An aspartate with a lysine as its neighbor, both in a loop of the PRC-barrel domain protein from Methanobacteriales, marked the site engaged by an antibody Fv. All structures and binding effects described here were computed rather than measured, and may be mistaken.

Target sequence: MRVVEEIIGKEVLDDSATVIGKVKDVEIDIETNTVDALILGKGSISEGLGLSKNETIVPYEMVDKIGDKILLKGTLK

Starting design: VH: QVQLVQSGAEVKKPGASVKVSCKAFGYTFTKHTIHWVRQAPGQGLEWVGWILIDVGKYNYAQKFQGRVTMTRDTSISTAYMELSRLRSDDTAVYYCARSKDGSDTIDIWGQGTMVTVSS VL: DIQMTQSPSSVSASVGDRVTIACRASESIDGTLNWYQQRPGKAPQLLIYAFSTLQSGVPSRFSGSGSGTDFTLTINSLQPEDFATYYCQQDLAVPLTFGGGTKLEIK

Backbone model:
């Protein structure tokens, strides 16, 4: 799997198909050679309402499926 | 060749529903998202929503929420858009379109389906 | 929602001319801007994506530039087939939104 081709730029959806954002970056754990989190940038309405910067951190364990879009197992808090 | 072929023109009365089909050729249908975009006569382009083909999940523009339903049948590589409770300002050409893998960049458009709503 | 504003709404030009079309987003879109060409009676066609990358098969006389909120489509040495309506569109966030269009007419 190639991160730029298969992850970067993809929209991320919660389990209700609400758009959370698009993947801007990926955090990895060098010790385990595993992905720790997806870093999301600008996306749907949630970014327009925030007072903080427009990044959202998604733990990789929340990812359900990586297809044309990335599906999460649930809702972020 | 990659192409999207849509069903023919429809004439409807206010209050009716219309269902437009969009058959995909020349690519793996389930690996892409299908968007629907409409264009009223002499007007610009308006995004209606998308459907994620492999799992059937969708996202609709707020304006159409509650009136639009997007579905697909992967066995015949066909996407559908149904718009209910039609009114005269729904008169438009309705396009289905494919986005590039992993993005919402639309790269292939169907030929369009004219839907006319008149009394 | 991210609003896209195009200018001008129409341009008259001659074959061989250089034309520029402007597109402004209501907020930064990180270069996630596409340009489409629509000939009369036809579906739109993708010309440029990621603000400056030409779609396969698009002539090199088309180019895109810009950053942040301000983007430009340039057509060098207009050809007869370039007389059409041009739309910009952001694909950063749903709902996807289009500019109002720029109609390019033969003078």
């Amino acid at each position: 799997m190639r991160v730029v081709e298969e992850i970067i730029g993809k929209e991320v959806l919660d389990d209700s198909a609400t758009v959370i954002g698009k993947v801007k970056d990926v955090e990895i754990d060098i010790e385990t050679n595993t992905v720790d989190a997806l870093i999301l940038g600008k996306g749907s309405i949630s970014e327009g309402l925030g007072l903080s910067k427009n990044e959202t951190i998604v733990p990789y364990e929340m990812v359900d499926k990586i297809g044309d879009k990335i599906l999460l197992k649930g809702t972020l808090k | 060749q990659v192409q999207l072929v849509q069903s023919g023109a429809e004439v409807k009365k206010p209050g009716a529903s219309v269902k437009v089909s969009c058959k995909a050729f020349g690519y793996t249908f389930t690996k892409h998202t299908i968007h629907w975009v409409r264009q009223a006569p002499g007007q610009g382009l308006e995004w209606v929503g998308w459907i994620l083909i492999d799992v059937g999940k969708y996202n609709y523009a707020q304006k159409f929420q509650g009136r639009v339903t997007m579905t697909r049948d992967t066995s015949i590589s066909t996407a559908y858009m149904e718009l209910s409770r039609l009114r005269s300002d729904d008169t438009a050409v309705y396009y289905c379109a494919r986005s590039k893998d992993g993005s919402d960049t639309i790269d292939i458009w169907g030929q369009g389906t004219m839907v006319t709503v008149s009394s | 929602d991210i609003q896209m504003t195009q200018s001008p709404s129409s341009v008259s030009a001659s074959v061989g001319d250089r034309v520029t079309i402007a597109c402004r987003a209501s907020e930064s879109i990180d270069g996630t801007l596409n340009w489409y060409q629509q000939r009369p009676g036809k579906a739109p066609q993708l010309l440029i994506y990621a603000f400056s990358t030409l779609q396969s098969g698009v002539p090199s006389r088309f180019s895109g530039s810009g950053s942040g909120t301000d983007f430009t489509l340039t057509i060098n040495s207009l050809q007869p087939e370039d007389f059409a309506t041009y739309y910009c569109q952001q694909d950063l966030a749903v709902p996807l939104t289009f500019g109002g269009g720029t109609k390019l007419e033969i003078k």

Numbering is sequential along each chain. Binder residues are labeled VH or VL, and unlabeled residues belong to the target. At the start, VH Thr33 and VH Leu52 met the loop pair, Asp68 and Lys69, while VH Trp50 lay against Leu13 and Lys69. VL reached Val19, Lys22 and Gly43.

Giving the binder VH Val55→Thr + VH Asp101→Glu + VH Gly102→Leu resulted in a predicted loss of binding. VH Val55 had rested against Leu71, and the backbone of VH Gly102 had hydrogen-bonded to Asp68. The mutant could not be placed reliably. Leucine may have disturbed that backbone, while glutamate preserved a negative charge that had sat near Asp68.

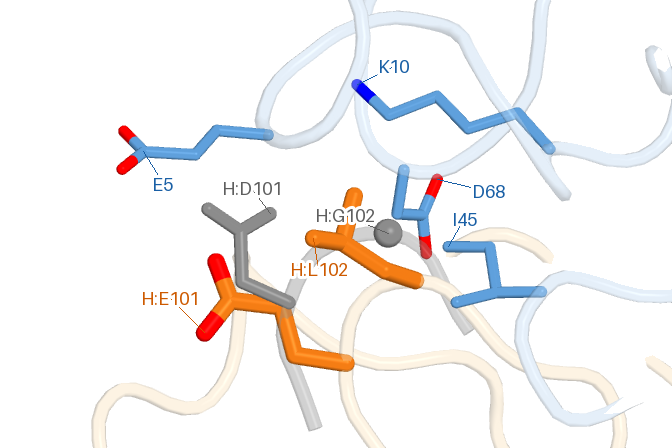
VH Gly102→Leu and VH Asp101→Glu near Glu5, Lys10, Ile45 and Asp68, with old side chains gray, new ones orange and target residues blue. Here and below, any dashes link polar atoms that lie close in one sampled model; the text follows the consensus of the predictions, so the two can differ.

In the computations, VH Thr33→Asp + VL Leu92→Phe + VL Val94→Thr weakened binding. VH Thr33 had hydrogen-bonded to Asp68, and VL Val94 had leaned on Val19. No dependable complex emerged, but charge repulsion at the former contact and added polarity at the latter were both plausible causes.

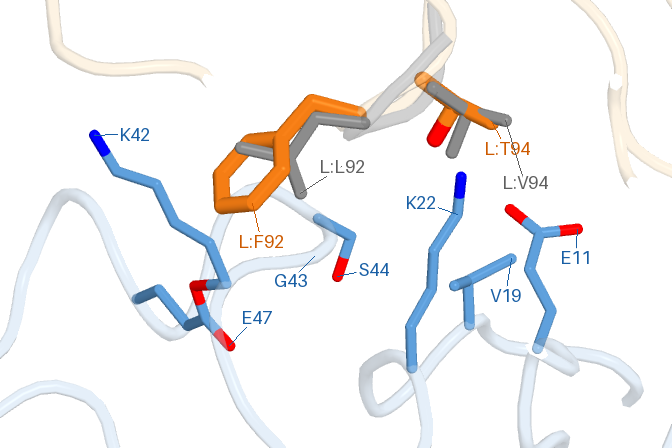
VL Leu92→Phe and VL Val94→Thr, overlaid on the earlier pose near Val19, Lys22, Lys42 and Gly43.

For the VH Thr33→Lys + VH Trp50→Asp + VL Glu27→Asp mutant, predicted binding was weaker than that of the starting design. Its placement was uncertain. Aspartate probably could not replace the broad ring of VH Trp50, which had covered Leu13 and Lys69 and donated a hydrogen bond to Glu11. VH Thr33 was also gone, whereas VL Glu27 had made no lasting contact.

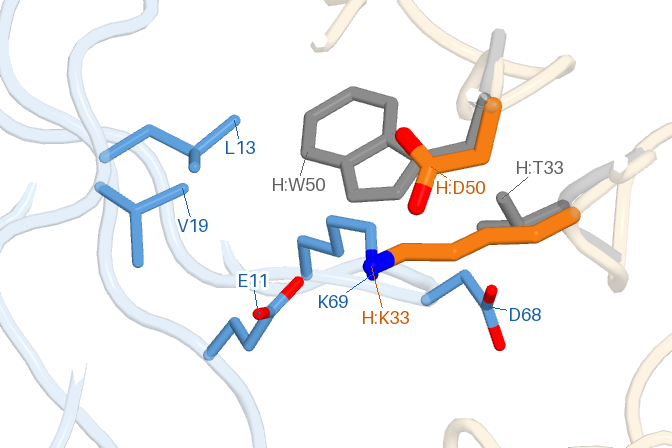
VH Trp50→Asp and VH Thr33→Lys, overlaid on the earlier pose near Glu11, Leu13, Asp68 and Lys69.

With VH Leu52→Asp + VL Ala93→Tyr, the binder was expected to bind less tightly. VH Leu52 had lain against Asp68 and Lys69, and VL Ala93 against Gly43. The new geometry was unresolved, so either an acid facing Asp68 or a bulky ring crowding Gly43 might have been responsible.

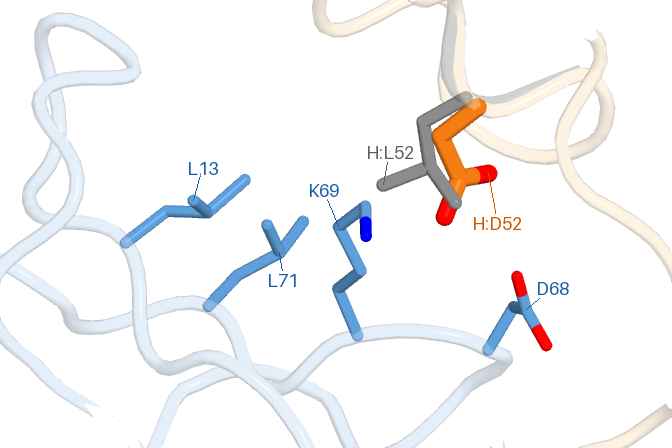
VH Leu52→Asp, overlaid on the earlier pose near Leu13, Asp68, Lys69 and Leu71.

The VH Thr33→Asn + VH Gly102→Glu mutant was predicted to underperform the starting design. Both original residues had hydrogen-bonded to Asp68. Although the model settled on no clear arrangement, a longer amide and an added acid may have spoiled the fit around that carboxylate.

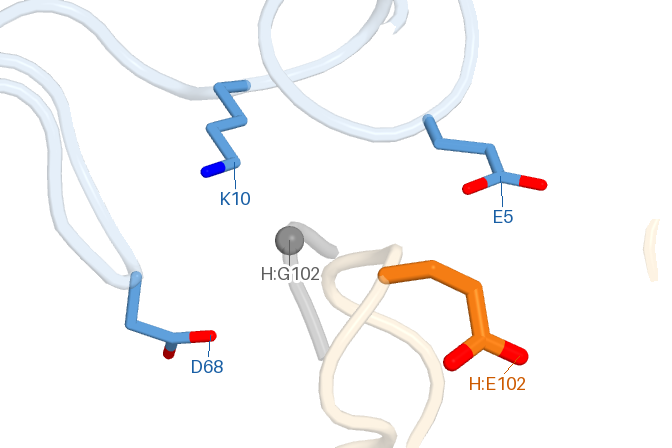
VH Gly102→Glu, overlaid on the earlier pose near Glu5, Lys10 and Asp68.

When VH Asp101→Ser was modeled, the complex was stabilized. The aspartate had held its negative charge close to Asp68, whereas the small, neutral serine only grazed it. Relief of repulsion was the likely explanation, illustrating how an interface can improve by shedding an unfavorable interaction. This mutant became the best design so far.

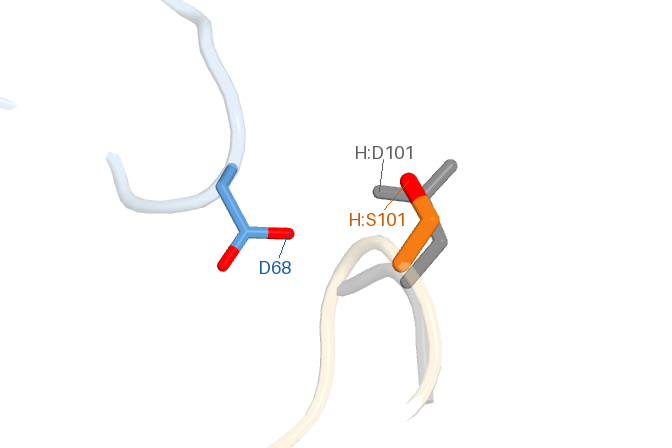
VH Asp101→Ser beside the target's Asp68.

Adding VH Trp50→Phe + VH Asp104→Lys to that design resulted in a large predicted loss of binding. VH Asp104 had been near the like charge of Glu11 but had formed a salt bridge with Lys69. No trustworthy pose was obtained. Lysine may have exchanged one repulsion for another, while the smaller phenylalanine may have covered Leu13 and Lys69 less well.

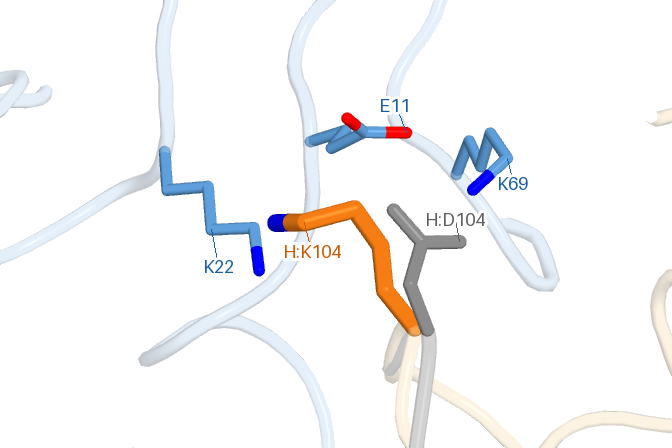
VH Asp104→Lys, overlaid on the earlier pose near Glu11, Lys22 and Lys69.

In the computations, VH Leu52→Lys greatly weakened binding. Leucine had contacted both Asp68 and Lys69, and the mutant had no well-defined placement. Together with the earlier aspartate mutant, this suggested that a charge of either sign is awkward beside an oppositely charged pair.

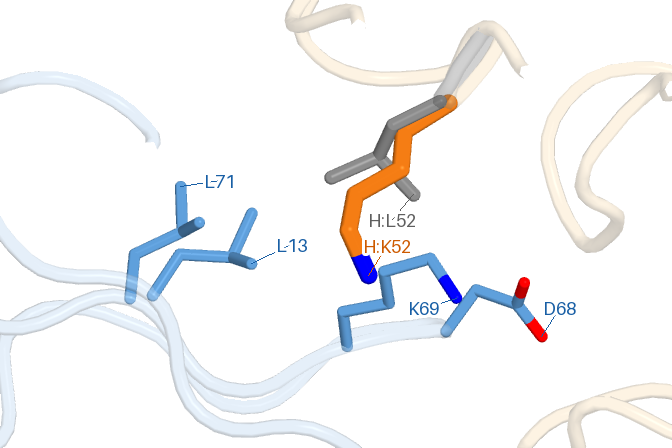
VH Leu52→Lys, overlaid on the earlier pose near Leu13, Asp68, Lys69 and Leu71.

For VH Thr33→Tyr, predicted binding was far weaker than that of the best design so far. Threonine had bonded to Asp68 while fitting against Lys69. Tyrosine also has a hydroxyl, but carries it at the end of a large ring that probably did not fit, although no reliable structure confirmed this.

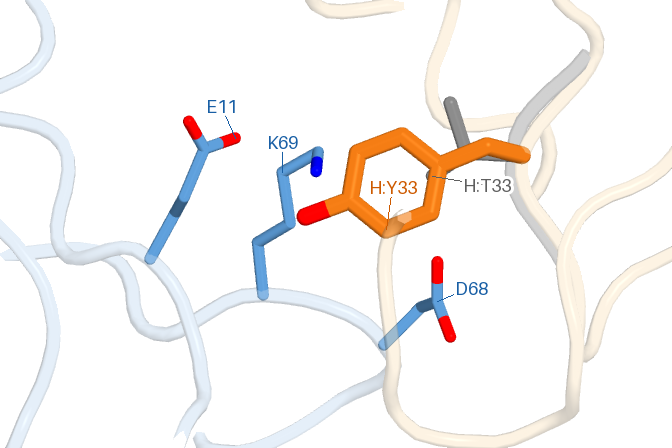
VH Thr33→Tyr, overlaid on the earlier pose near Glu11, Asp68 and Lys69.

With VH Trp50→Glu + VH Lys57→Trp, the binder was expected to bind much less tightly. The substitutions removed the ring over Leu13 and Lys69 and replaced a flexible chain beside Ala17 and Leu71 with a rigid, bulky one. The pose was indeterminate and either could have contributed, though every mutant lacking VH Trp50 had fared poorly.

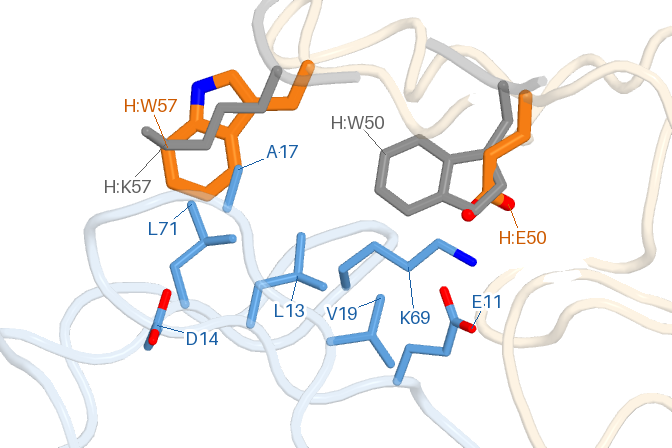
VH Lys57→Trp and VH Trp50→Glu near Glu11, Leu13, Ala17, Lys69 and Leu71.

The VL Asp30→Glu mutant was predicted to perform about like the best design so far. Aspartate had made no persistent contact, and the longer glutamate just brushed Lys42. Elsewhere, VH Val55 gained contact with Lys65 and VL Asp91 lost a salt bridge to Lys22, changes that may have offset each other. The substitution was not kept.

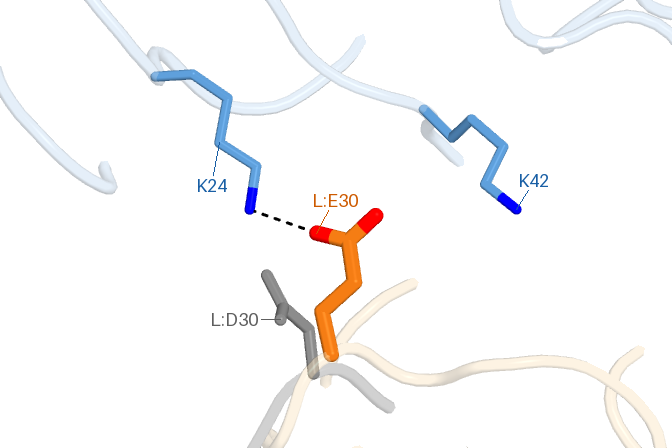
VL Asp30→Glu near the target's Lys24 and Lys42.

When VL Asp30→Ala was modeled, the complex was destabilized. Neither residue touched the target consistently, so contacts did not explain the result. Since glutamate had been tolerated, a longer-range attraction to the target's lysines was one possibility.

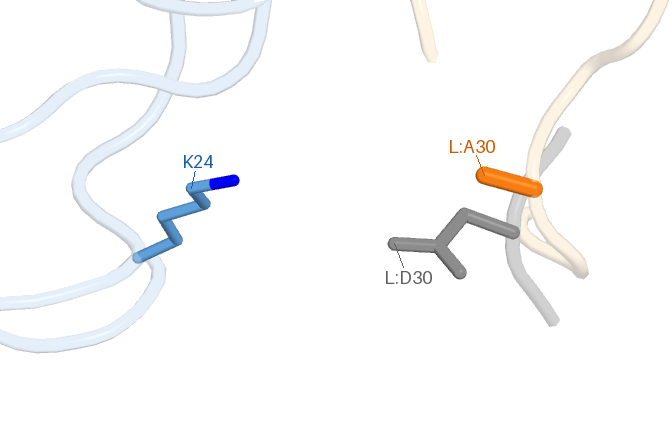
VL Asp30→Ala near the target's Lys24.

Giving the binder VH Thr33→Asp alone resulted in a large predicted loss of binding. Threonine's hydroxyl could donate a hydrogen bond to Asp68, which a charged carboxylate cannot. The mutant's position was unclear, but the poor showing of all the lysine, asparagine, tyrosine and aspartate mutants implied that both threonine's size and its chemistry mattered.

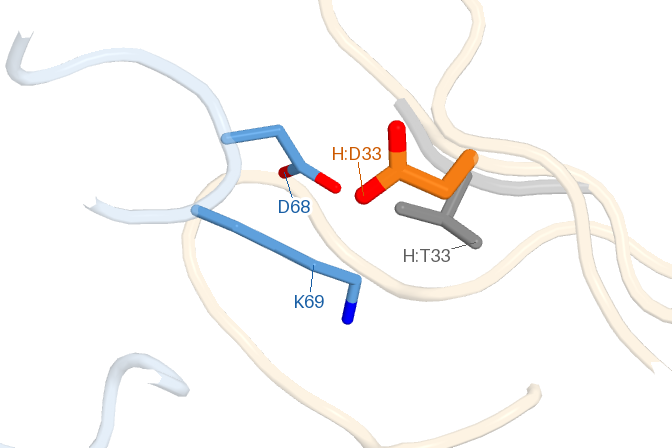
VH Thr33→Asp, overlaid on the earlier pose beside Asp68 and Lys69.

In the computations, VH Lys31→Asp + VH Asp104→Ser + VL Leu92→Phe strengthened binding. VH Ser104 gave up the salt bridge to Lys69 but replaced a like-charge encounter with Glu11 by a hydrogen bond. VL Phe92 lay against Lys42, where leucine had only skimmed Lys22, and VH position 31 remained at the fringe of Asp68. The pose also shifted: VH Thr33 now hydrogen-bonded to Lys69 instead of resting on it, VH Trp50 reached Val19 and bonded to the Ala17 backbone, and VH Leu52 left Asp68 and Lys69. No single substitution could be credited, and all three were carried forward.

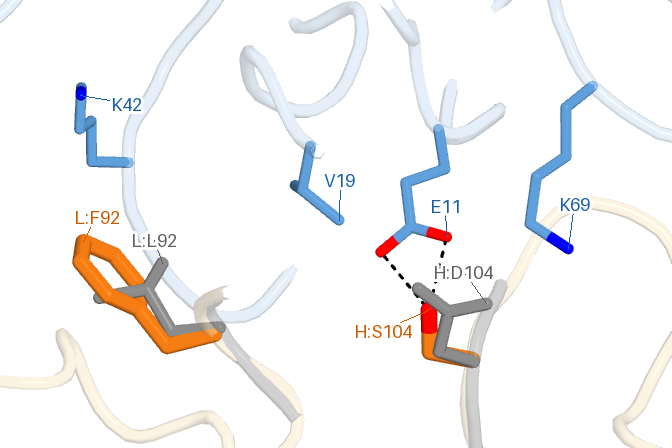
VH Asp104→Ser and VL Leu92→Phe near Glu11, Val19, Lys42 and Lys69, with the old binder overlaid on the new pose.

The VL Phe92→Leu + VL Leu96→Phe mutant was predicted to outperform that design. The restored VL Leu92 left Lys42 and made only glancing contact with Val19. VL Phe96 settled against Val19, where leucine had made no steady contact. Nonpolar packing on this valine may have outweighed the lost contact, although the substitutions were not tested separately. Both were kept.

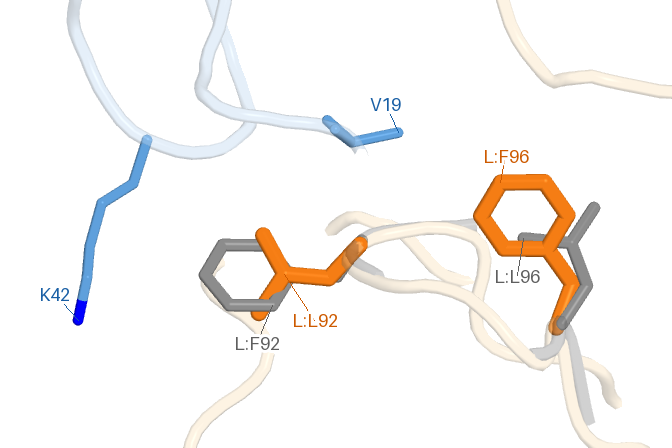
VL Phe92→Leu and VL Leu96→Phe near Val19 and Lys42.

With VL Asp30→Ile, the binder was expected to bind less tightly. Aspartate by now rested against Gly43, while isoleucine contacted both Lys42 and Gly43 and formed a backbone hydrogen bond with Ser44. The added contacts did not account for the decline, which, as with alanine, may have reflected the missing negative charge.

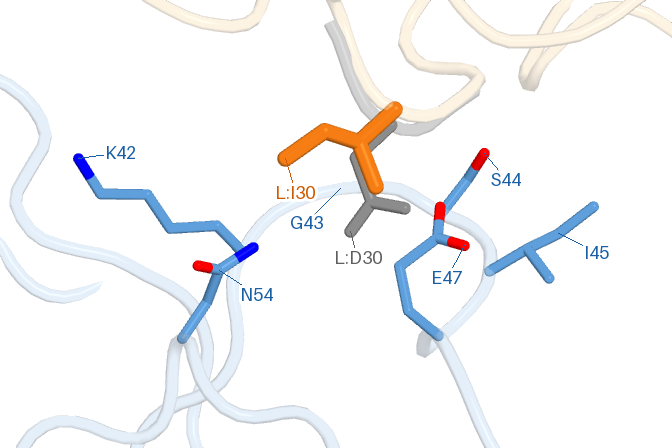
VL Asp30→Ile near Lys42, Gly43 and Ser44.

The best design overall therefore carried VH Lys31→Asp + VH Asp101→Ser + VH Asp104→Ser + VL Leu96→Phe. It was predicted to bind far better than the start, and its interface was modeled with moderate confidence.

Final design: VH: QVQLVQSGAEVKKPGASVKVSCKAFGYTFTDHTIHWVRQAPGQGLEWVGWILIDVGKYNYAQKFQGRVTMTRDTSISTAYMELSRLRSDDTAVYYCARSKSGSSTIDIWGQGTMVTVSS VL: DIQMTQSPSSVSASVGDRVTIACRASESIDGTLNWYQQRPGKAPQLLIYAFSTLQSGVPSRFSGSGSGTDFTLTINSLQPEDFATYYCQQDLAVPFTFGGGTKLEIK

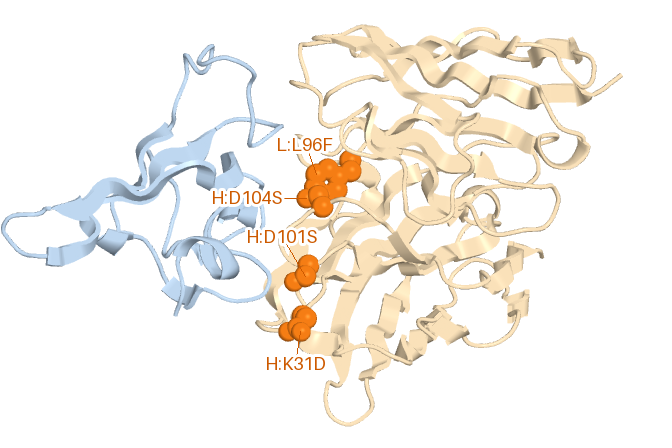
The whole final complex, with the target pale blue, the binder pale orange and side chains that differ from the start as orange spheres.

The predictions favored a binder that met the target's Glu11, Asp68 and Lys69 with small, neutral residues and hydrogen bonds. That meant threonine at VH 33, glycine at VH 102 for its backbone bonds, and serine at VH 101 and VH 104, the last supported only in combination. Over Leu13 and Val19, they favored nonpolar surface from VH Trp50, VH Leu52 and probably VL Phe96, with an acidic side chain at VL 30 on the rim. They disfavored acids pressed against Asp68, bulk or charge at VH 33, charge at VH 52, and combinations that removed the tryptophan at VH 50 or the glycine at VH 102.